Researcher: The target is a bacterial tetrahydromethanopterin synthesis protein: MIIEVIFSTVGEDGCPNFAPMGVTWGEEELIVRPFRDTHTYRNLIATGCGVANVTDDVLLFAQSALSDPVPPHFAAGQIGSVVLRDVCYWREVVVTEVGGSATRAEILCQVVGQGWRRPFLGFSRAKGAVIEAAILATRLHLHDEGEVEAAFRSYQEIVDKTGGEQEKEAMRYLRDYVRRWAVACAH

The starting nanobody, numbered sequentially along its chain, is: QVQLVESGGGLVQAGDSLRLSCAASGLTFKIYNMGWFRQAPGREREFVASINTVGKTSYGTDSVKGRFAISRDNAKNTMYLQMNSLKPEDTAVYYCAAIPAGRSVYSAQYWGQGTQVTVSS

A model of the two together, with the target as the first chain:
């Protein structure tokens, strides 16, 4: 089963990094599959640890997919990494094996700590639509403009029906990014 | 109960080699960074080498780097320090340490009792 998380790591320079990713969610283990040219990969190899943050903050998810935000955070309890302040549930993990292809790693992690701050309320169709829109926004070069427009129109309808202000703000952020990308490509 | 037990120390002459071992029990070895420290009489304990859970190594000084090599065998719950081209200034008690992942080597959680290494001229 794959769970969408914000995965946090800390670089050798002490700089925290927060990246959205789907993680394979085991009973006492996780598998993360970062591309080897990412901060997440470099930090995991350098420090051997990280935090899987389960959050319903889809605005942060969208921002983390398309930029490098540093949200409020606190020190992890069992490892030298950081936890999102606005987290529902988190797992502190340590890398035990590194494999995968030359371009995409497959990193096995053991769970060494966990905690809770607030409930994850359940399924939200609006939050799901934002997640899909954020994923599409990272892959614009793989789709024609019509496909992207149709998908975003469908996601927007779901957000309009079932979303709150956070989901609406996330969609505005993602649509603005798509617009800027289209302009950049026209030049 | 966590135990770290060093072995392989002894008396050798300058230029000789030694291999130290640290056998660990009572902890999940593969999730700890492991390290070697040393303390000469009248001096502060100093960092020698560490190895993280993915095999990345770090060394305390340039004089150690290139002569010493740290390694680990997670299947045997054992860490090693290969010491080559030993010098009299390497004379010290060598300690094994277990360090939580991602934390400073100076935040070691568990320590061994030490093994004496003596290098004569």
């Amino acid at each position: 089963m794959i769970i969408e998380v914000i995965f946090s790591t800390v670089g050798e320079d002490g700089c925290p990094n927060f990246a959205p990713m789907g993680v394979t969610w085991g009973e006492e283990e996780l598998i993360v599959r970062p591309f080897r040219d990412t901060h997440t990969y470099r930090n995991l190899i350098a420090t051997g640890c990280g935090v899987a943050n389960v959050t319903d903050d889809v605005l942060l998810f969208a921002q983390s997919a398309l930029s490098d935000p540093v949200p409020p955070h606190f020190a992890a309890g069992q490892i030298g990494s950081v936890v999102l302040r606005d987290v529902c549930y988190w797992r502190e993990v340590v890398v035990t094996e590194v494999g995968g292809s030359a371009t995409r790693a497959e990193i096995l992690c053991q769970v060494v700590g966990q905690g809770w701050r607030r409930p994850f309320l359940g399924f939200s169709r609006a939050k799901g639509a934002v997640i899909e829109a954020a994923i599409l926004a990272t892959r614009l070069h793989l789709h024609d403009e019509g496909e992207v427009e149709a998908a975003f129109r469908s996601y927007q309808e779901i957000v309009d029906k079932t979303g709150g202000e956070q989901e609406k703000e996330a969609m505005r952020y993602l649509r603005d990014y798509v617009r800027r990308w289209a302009v950049a490509c026209a030049h | 109960q966590v135990q770290l037990v060093e072995s392989g120390g002894g008396l050798v002459q300058a230029g000789d080699s030694l291999r130290l071992s640290c056998a660990a029990s009572g902890l999940t070895f593969k999730i700890y960074n492991m390290g070697w420290f040393r303390q000469a009489p009248g001096r502060e304990r100093e960092f020698v080498a560490s190895i993280n859970t993915v095999g990345k190594t770090s060394y305390g000084t340039d004089s150690v780097k290139g002569r010493f090599a740290i390694s680990r065998d997670n299947a045997k719950n054992t860490m090693y320090l290969q010491m080559n081209s030993l010098k009299p200034e390497d004379t010290a008690v060598y300690y094994c340490a277990a360090i939580p992942a991602g934390r400073s080597v100076y935040s070691a959680q568990y320590w061994g009792q030490g093994t004496q290494v003596t290098v004569s001229s």

Modeller: Each effect reflects how a predicted interface is rated, so structures and outcomes alike are computed, not measured.

Researcher: What does p.Ile31Val do in the binder's CDR1?

Modeller: Predicted affinity increases, and this design becomes the parent. Valine, one carbon smaller, rests against the same target strand residues as isoleucine: Val94, Gln110 and Val112. The shorter branched side chain may fit that surface more comfortably. The contacts don't explain the gain, though, since CDR2 loses some with target Ile45 and Val98.

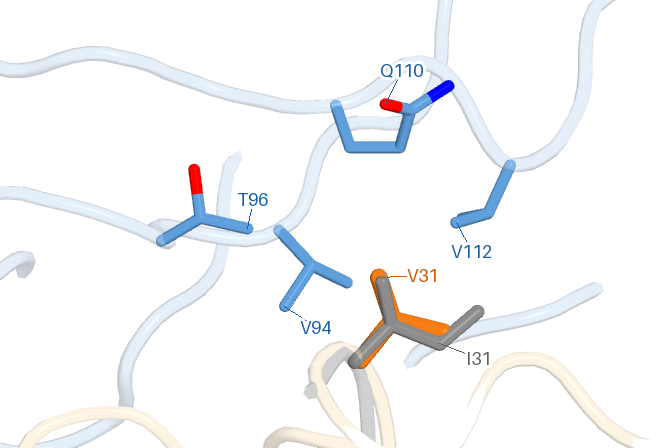
The p.Ile31Val swap, with the old side chain gray, the new one orange, and target Val94, Thr96, Gln110 and Val112 blue. Only one of the repeated predictions is pictured each time, with dashes for its possible hydrogen bonds; only those that persist from model to model count as bonds in the text.

Researcher: And p.Val31Ile/p.Thr53His, across CDR1 and CDR2?

Modeller: It ranks far lower than the parent. Binder His53 keeps threonine's hydrogen bond to the target's Val95 backbone and adds one to Gly48, but CDR1 loses touch with target Thr96 and Gln110. The ring may displace the neighbouring loop, although its effect can't be separated from restoring isoleucine.

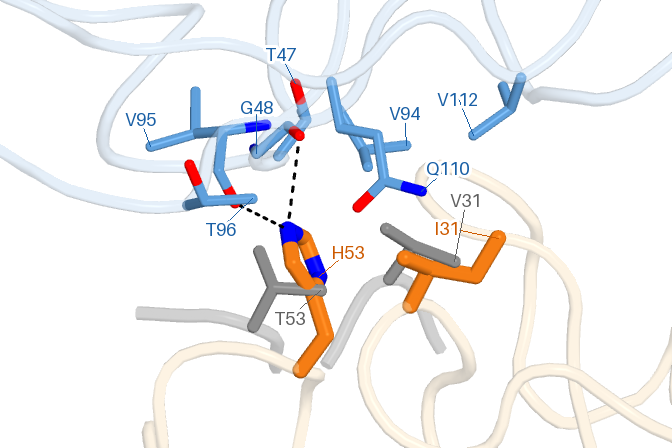
The p.Val31Ile/p.Thr53His swaps beside target Gly48, Val94, Val95 and Gln110.

Researcher: What about p.Asn33Asp/p.Lys56Arg, in the same loops?

Modeller: This design is predicted to bind more tightly, and both swaps carry forward. Binder Arg56 keeps lysine's salt bridge with target Glu12 and also lies against target Ala46, while binder Val54 regains target Ile45. Binder position 33 makes no lasting contact before or after. Arginine's broader charged group plausibly helps, but neither swap is tested alone.

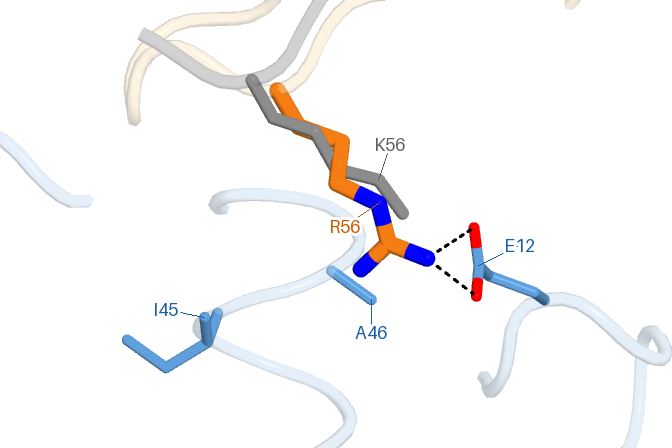
The p.Lys56Arg swap with target Glu12, Ile45 and Ala46.

Researcher: How does p.Thr53Trp fare in CDR2?

Modeller: Predicted affinity decreases sharply. In the parent, binder Thr53 hydrogen-bonds to the backbone of target Gly48 and Val95 and touches Val94. With tryptophan, the binder can't be placed reliably. A site so close to the target's backbone probably lacks room for a double ring.

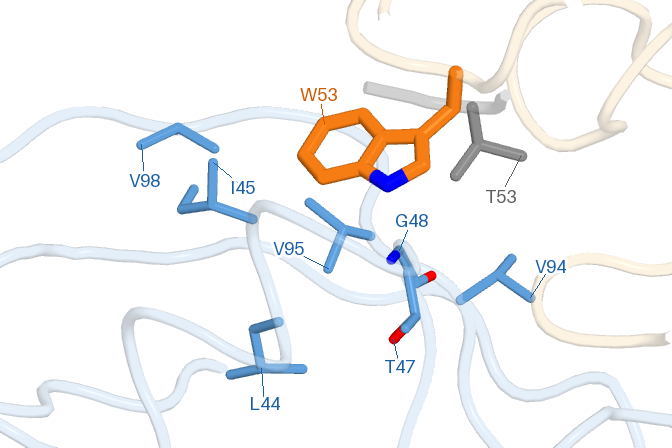
The p.Thr53Trp swap among target Gly48, Val94 and Val95.

Researcher: In CDR3, what comes of p.Arg103Tyr?

Modeller: It is predicted to weaken binding. Arginine hydrogen-bonds to the backbone of target Ala76 and Gly77 and leans on Ile79. Tyrosine touches target Ile79 and Gly80 but makes neither bond, suggesting that a stiff ring is a poor substitute along this loop.

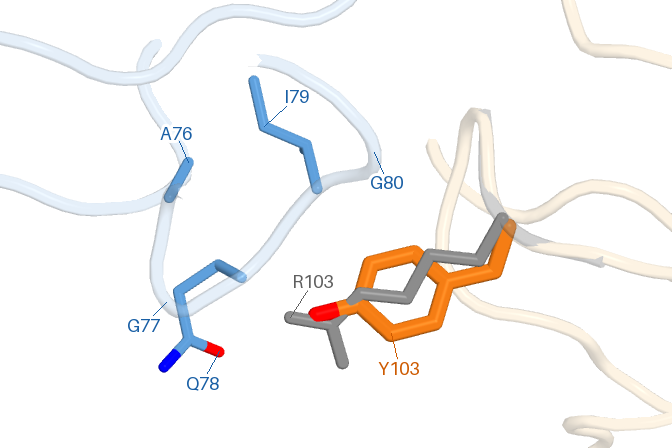
The p.Arg103Tyr swap along the target loop from Ala76 to Gly80.

Researcher: And p.Thr53His/p.Arg103Trp?

Modeller: That is expected to be a much weaker binder. Its Trp103 retains only the contact with target Ile79, and its His53 bonds to target Gly48 but no longer Val95. CDR1 also loses target Thr96, Gln110 and Val112, echoing the earlier histidine design, though either swap could contribute.

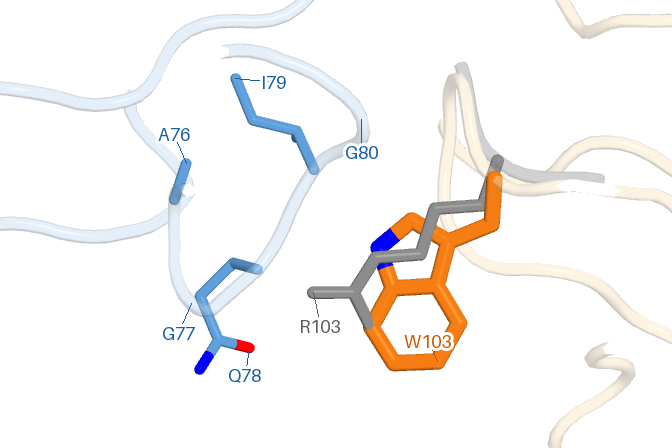
The p.Arg103Trp swap near target Ala76, Gly77 and Ile79.

Researcher: What happens with p.Lys30Arg/p.Gly102Ser, in CDR1 and CDR3?

Modeller: The design ranks far lower. In the parent, Lys30 rests on target Thr96, and Gly102 just grazes target Thr47, Cys49 and Gly80. The variant has no dependable placement to compare. Glycine may allow a close approach or backbone shape that serine can't, but the lysine swap could also matter.

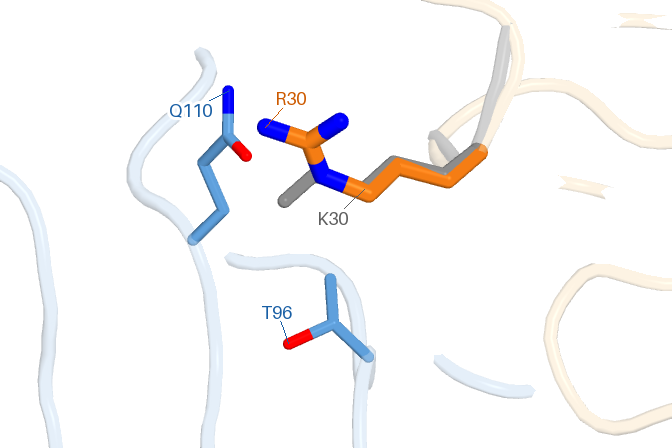
The p.Lys30Arg swap laid onto the parent's pose, with target Thr96 and Gln110.

Researcher: How about p.Pro100Gly/p.Gly102Pro within CDR3?

Modeller: Binding is predicted to weaken greatly. The parent's Pro100 only brushes target Gln78, and its Gly102 also makes little contact. How the variant would sit is uncertain. Exchanging the most constrained residue and the most flexible one may reshape the loop.

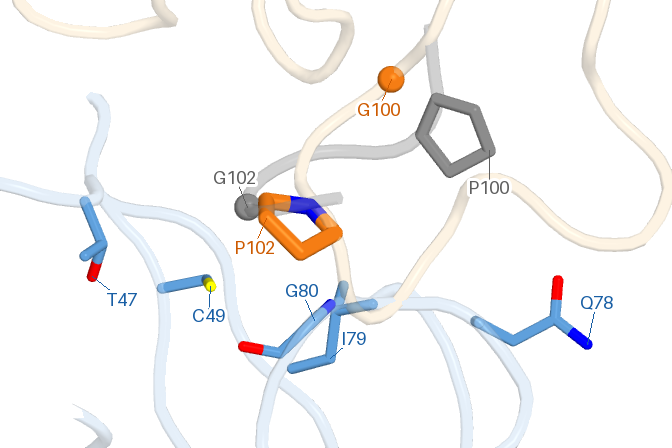
The p.Pro100Gly/p.Gly102Pro swaps on the parent's pose, near target Thr47, Cys49, Gln78 and Gly80.

Researcher: What does p.Pro100Lys do?

Modeller: Predicted affinity is about unchanged, so the parent stays. Lysine makes fuller contact with target Gln78 than proline does, to no evident benefit. Proline itself therefore seems dispensable here.

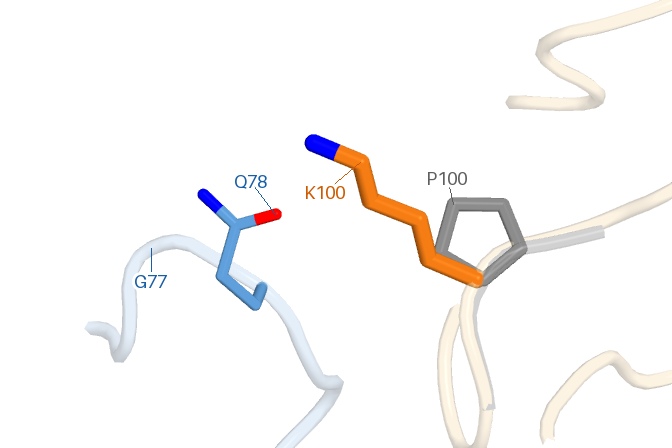
The p.Pro100Lys swap beside target Gly77 and Gln78.

Researcher: And p.Val54Leu/p.Arg103Ser, in CDR2 and CDR3?

Modeller: It ranks about level and isn't kept. Binder Leu54 touches target Ile45, Gly48 and Val95, as valine does. Binder Ser103 trades arginine's contacts for a hydrogen bond to the target's Gly80 backbone, and binder Thr53 loses its bond to target Val95. Serine's new bond may compensate, or leucine may offset a loss.

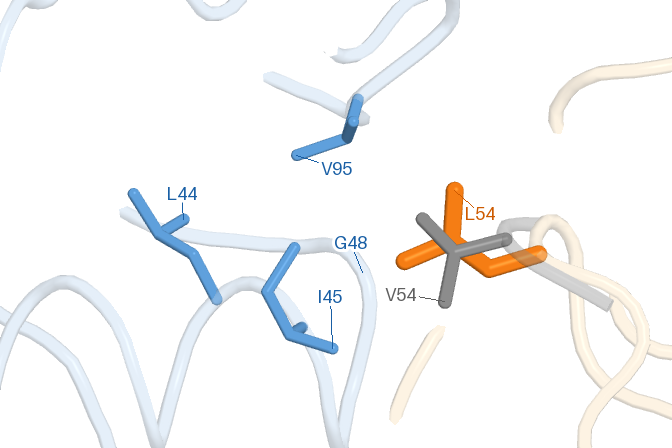
The p.Val54Leu swap with target Ile45, Gly48 and Val95.

Researcher: Where does p.Val31Thr/p.Arg103His land?

Modeller: It is predicted to bind far more weakly. Binder Thr31 preserves valine's contacts, whereas binder His103 gives up the bonds to target Ala76 and Gly77 for one to the Ile79 backbone, lying against Ile79 and Gly80. That resembles the tyrosine result and casts suspicion on the ring, without isolating it.

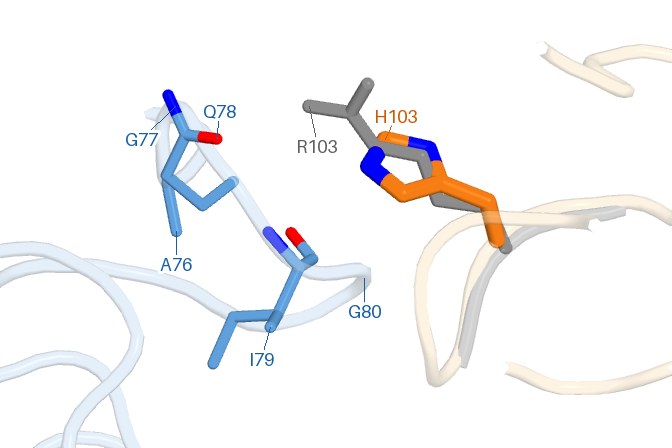
The p.Arg103His swap against target residues Ala76 through Gly80.

Researcher: What about p.Pro100Asp/p.Ala101Ser in CDR3?

Modeller: Predicted affinity decreases steeply. The parent's Ala101 makes a backbone-to-backbone hydrogen bond with target Gly80 and nestles against target Val94. No trustworthy arrangement emerges for the variant. A hydroxyl may suit that nonpolar contact poorly, or the neighbouring aspartate may disturb the loop.

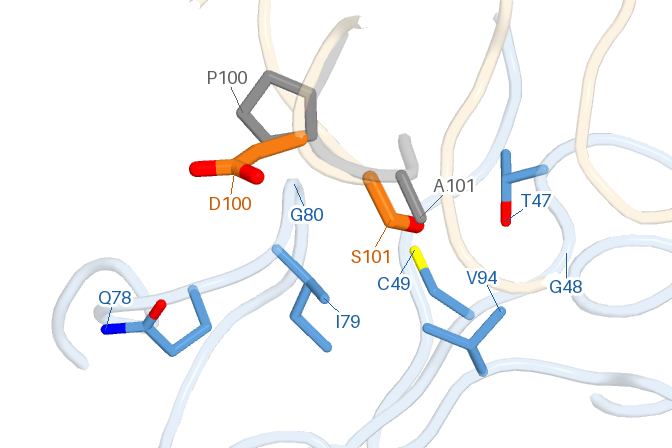
The p.Pro100Asp/p.Ala101Ser swaps overlaid on the parent's pose, with target Gln78, Gly80 and Val94.

Researcher: And p.Pro100Ser/p.Ala101Glu at those positions?

Modeller: This ranks far lower too, with no reliable fit to the target. Glutamate would put a long, charged side chain where alanine's methyl meets target Val94. Since binder position 100 tolerates lysine, I suspect the alanine swap, though the pairing leaves that open.

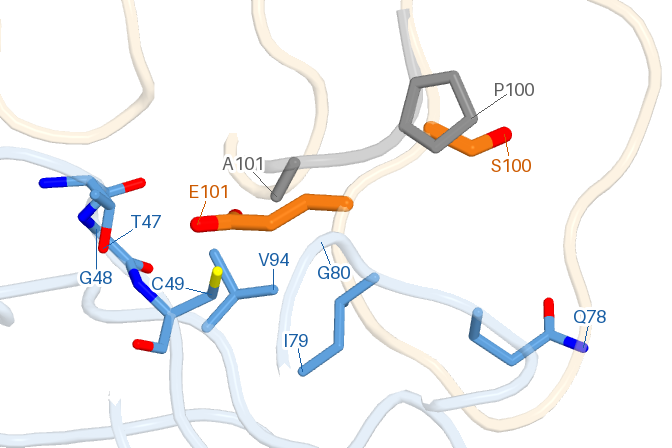
The p.Pro100Ser/p.Ala101Glu swaps on the parent's pose, beside target Gln78, Gly80 and Val94.

Researcher: How does p.Thr53Ile/p.Arg103Glu compare?

Modeller: A much weaker binder is expected, and its position on the target is unresolved. Isoleucine may crowd threonine's site by target Gly48 and Val95. Glutamate's side chain, unlike arginine's, can't donate hydrogen bonds to the backbone of target Ala76 and Gly77. Either could account for the drop.

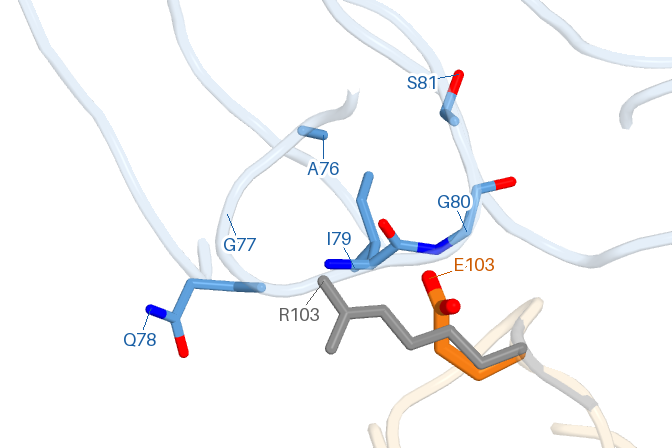
The p.Arg103Glu swap laid onto the parent's pose, near target Ala76, Gly77 and Ile79.

Researcher: What follows from p.Val54His/p.Arg103Lys?

Modeller: The pair is predicted to weaken binding greatly. Binder Lys103 keeps the positive charge and the contact with target Ile79 but loses arginine's backbone bonds. Binder His54 bonds to the target's Ile45 backbone and exchanges contact with Gly48 for Val98, while binder Asn52 loses its bond to target Ala46. Both loops change, so neither swap takes sole blame.

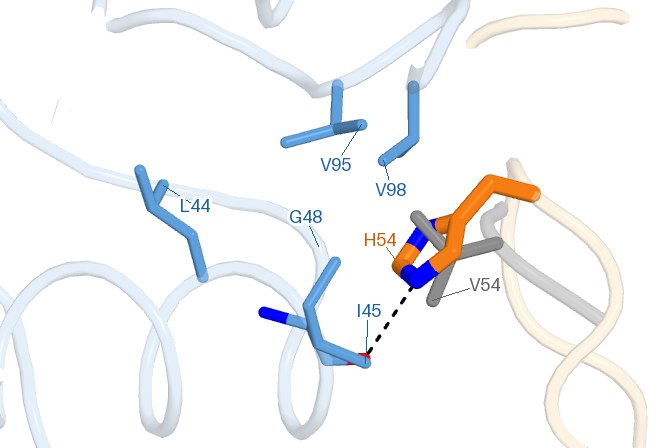
The p.Val54His swap among target Ile45, Gly48, Val95 and Val98.

Researcher: And p.Thr53Leu/p.Arg56Tyr, both in CDR2?

Modeller: It ranks far lower. Binder Leu53 touches target Gly48, Val94 and Val95 without threonine's hydrogen bonds, and binder Tyr56 replaces the salt bridge to target Glu12 with a hydrogen bond and packing. Binder Arg103 gains target Gly80, but binder Lys30, Val31 and Ala101 lose target Thr96, Gln110 and Val94, respectively. Extra bulk may shift the binder, and losing the charge pair may add to the cost.

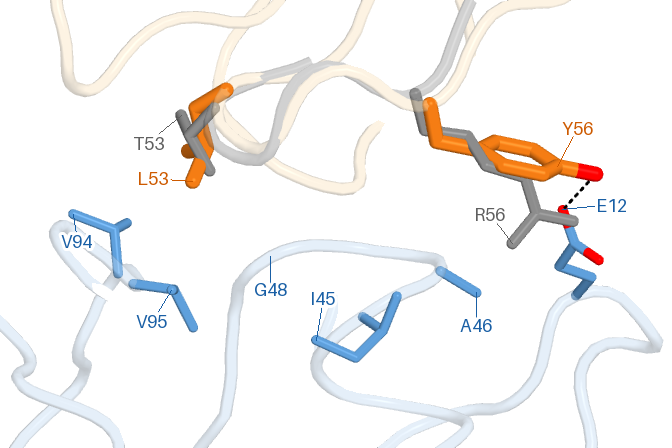
The p.Thr53Leu/p.Arg56Tyr swaps with target Glu12, Ala46, Gly48 and Val94.

Researcher: What does p.Pro100Leu/p.Gly102Asp do?

Modeller: Predicted affinity decreases by a wide margin. The parent's residues here touch the target only lightly, yet the variant finds no convincing placement. Every design replacing binder Gly102 behaves this way, suggesting that the loop needs glycine there, although each carries another swap.

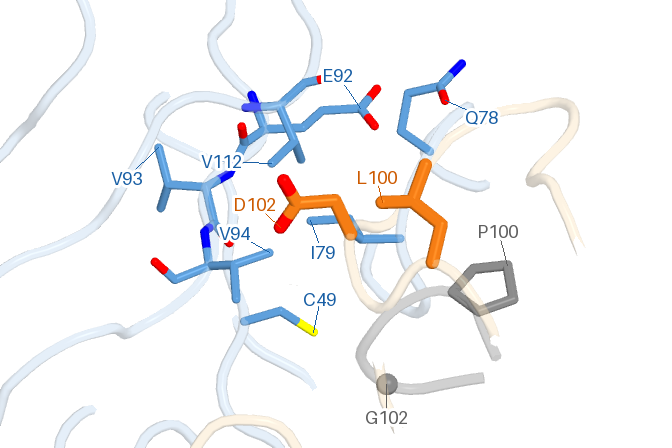
The p.Pro100Leu/p.Gly102Asp swaps on the parent's pose, near target Cys49, Gln78 and Val94.

Researcher: How about p.Val31Thr/p.Thr53Val?

Modeller: It is expected to be a stronger binder and becomes the parent. Binder Thr31 keeps target Val94, Gln110 and Val112. Binder Val53, shaped much like threonine, sits against target Gly48 and Val94 without the backbone bonds, and binder Val54 loses target Ile45. The contacts don't explain the gain, and neither swap is isolated, but size appears to matter more than hydrogen bonding at position 53.

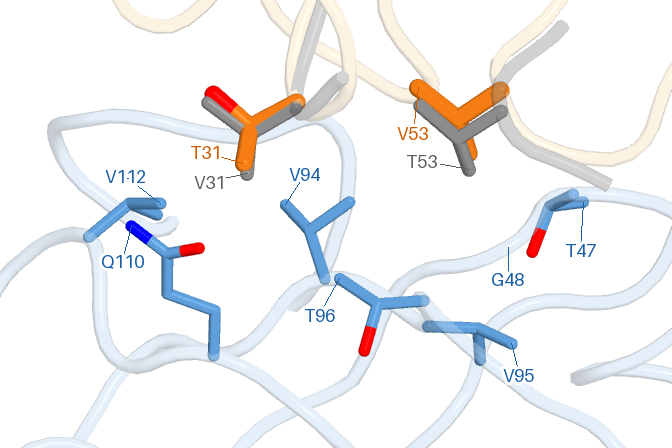
The p.Val31Thr/p.Thr53Val swaps beside target Gly48, Val94, Gln110 and Val112.

Researcher: Which design is best overall?

Modeller: That one, which ranks far higher than the start and has a confidently predicted interface. Relative to the start it carries p.Ile31Thr/p.Asn33Asp/p.Thr53Val/p.Lys56Arg, giving: QVQLVESGGGLVQAGDSLRLSCAASGLTFKTYDMGWFRQAPGREREFVASINVVGRTSYGTDSVKGRFAISRDNAKNTMYLQMNSLKPEDTAVYYCAAIPAGRSVYSAQYWGQGTQVTVSS

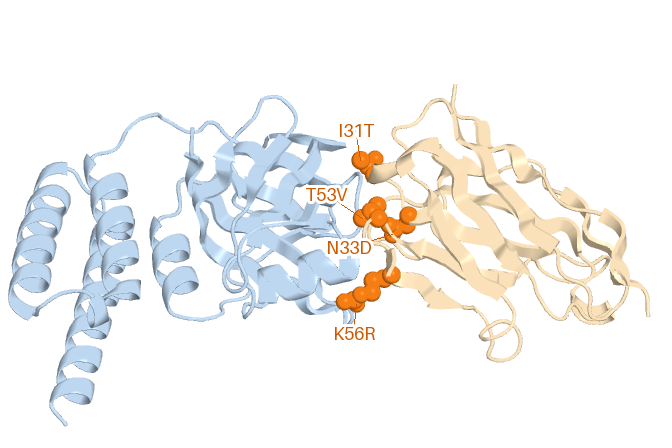
The whole final complex, with the target pale blue, the binder pale orange, and side chains that differ from the start as orange spheres.

Researcher: So what does this target want from a binder?

Modeller: The predictions favor compact side chains around target Val94: threonine or valine at binder positions 31 and 53, and alanine at 101, whose backbone pairs with target Gly80. Alongside them, binder Lys30 meets target Thr96, binder Asn52 bonds to the target's Ala46 backbone, and an aliphatic residue at binder position 54 covers target Gly48 and Val95. They also favor arginine at binder position 56, pairing with target Glu12, and at 103, reaching the backbone of target Ala76 and Gly77, though serine there holds level when combined with binder Leu54.

In the binder, the predictions argue against anything larger than threonine or valine at 53 and against rings at 103. On the less certain evidence of paired swaps, they also discourage replacing Ala101 or Gly102, or removing the positive charge at 56.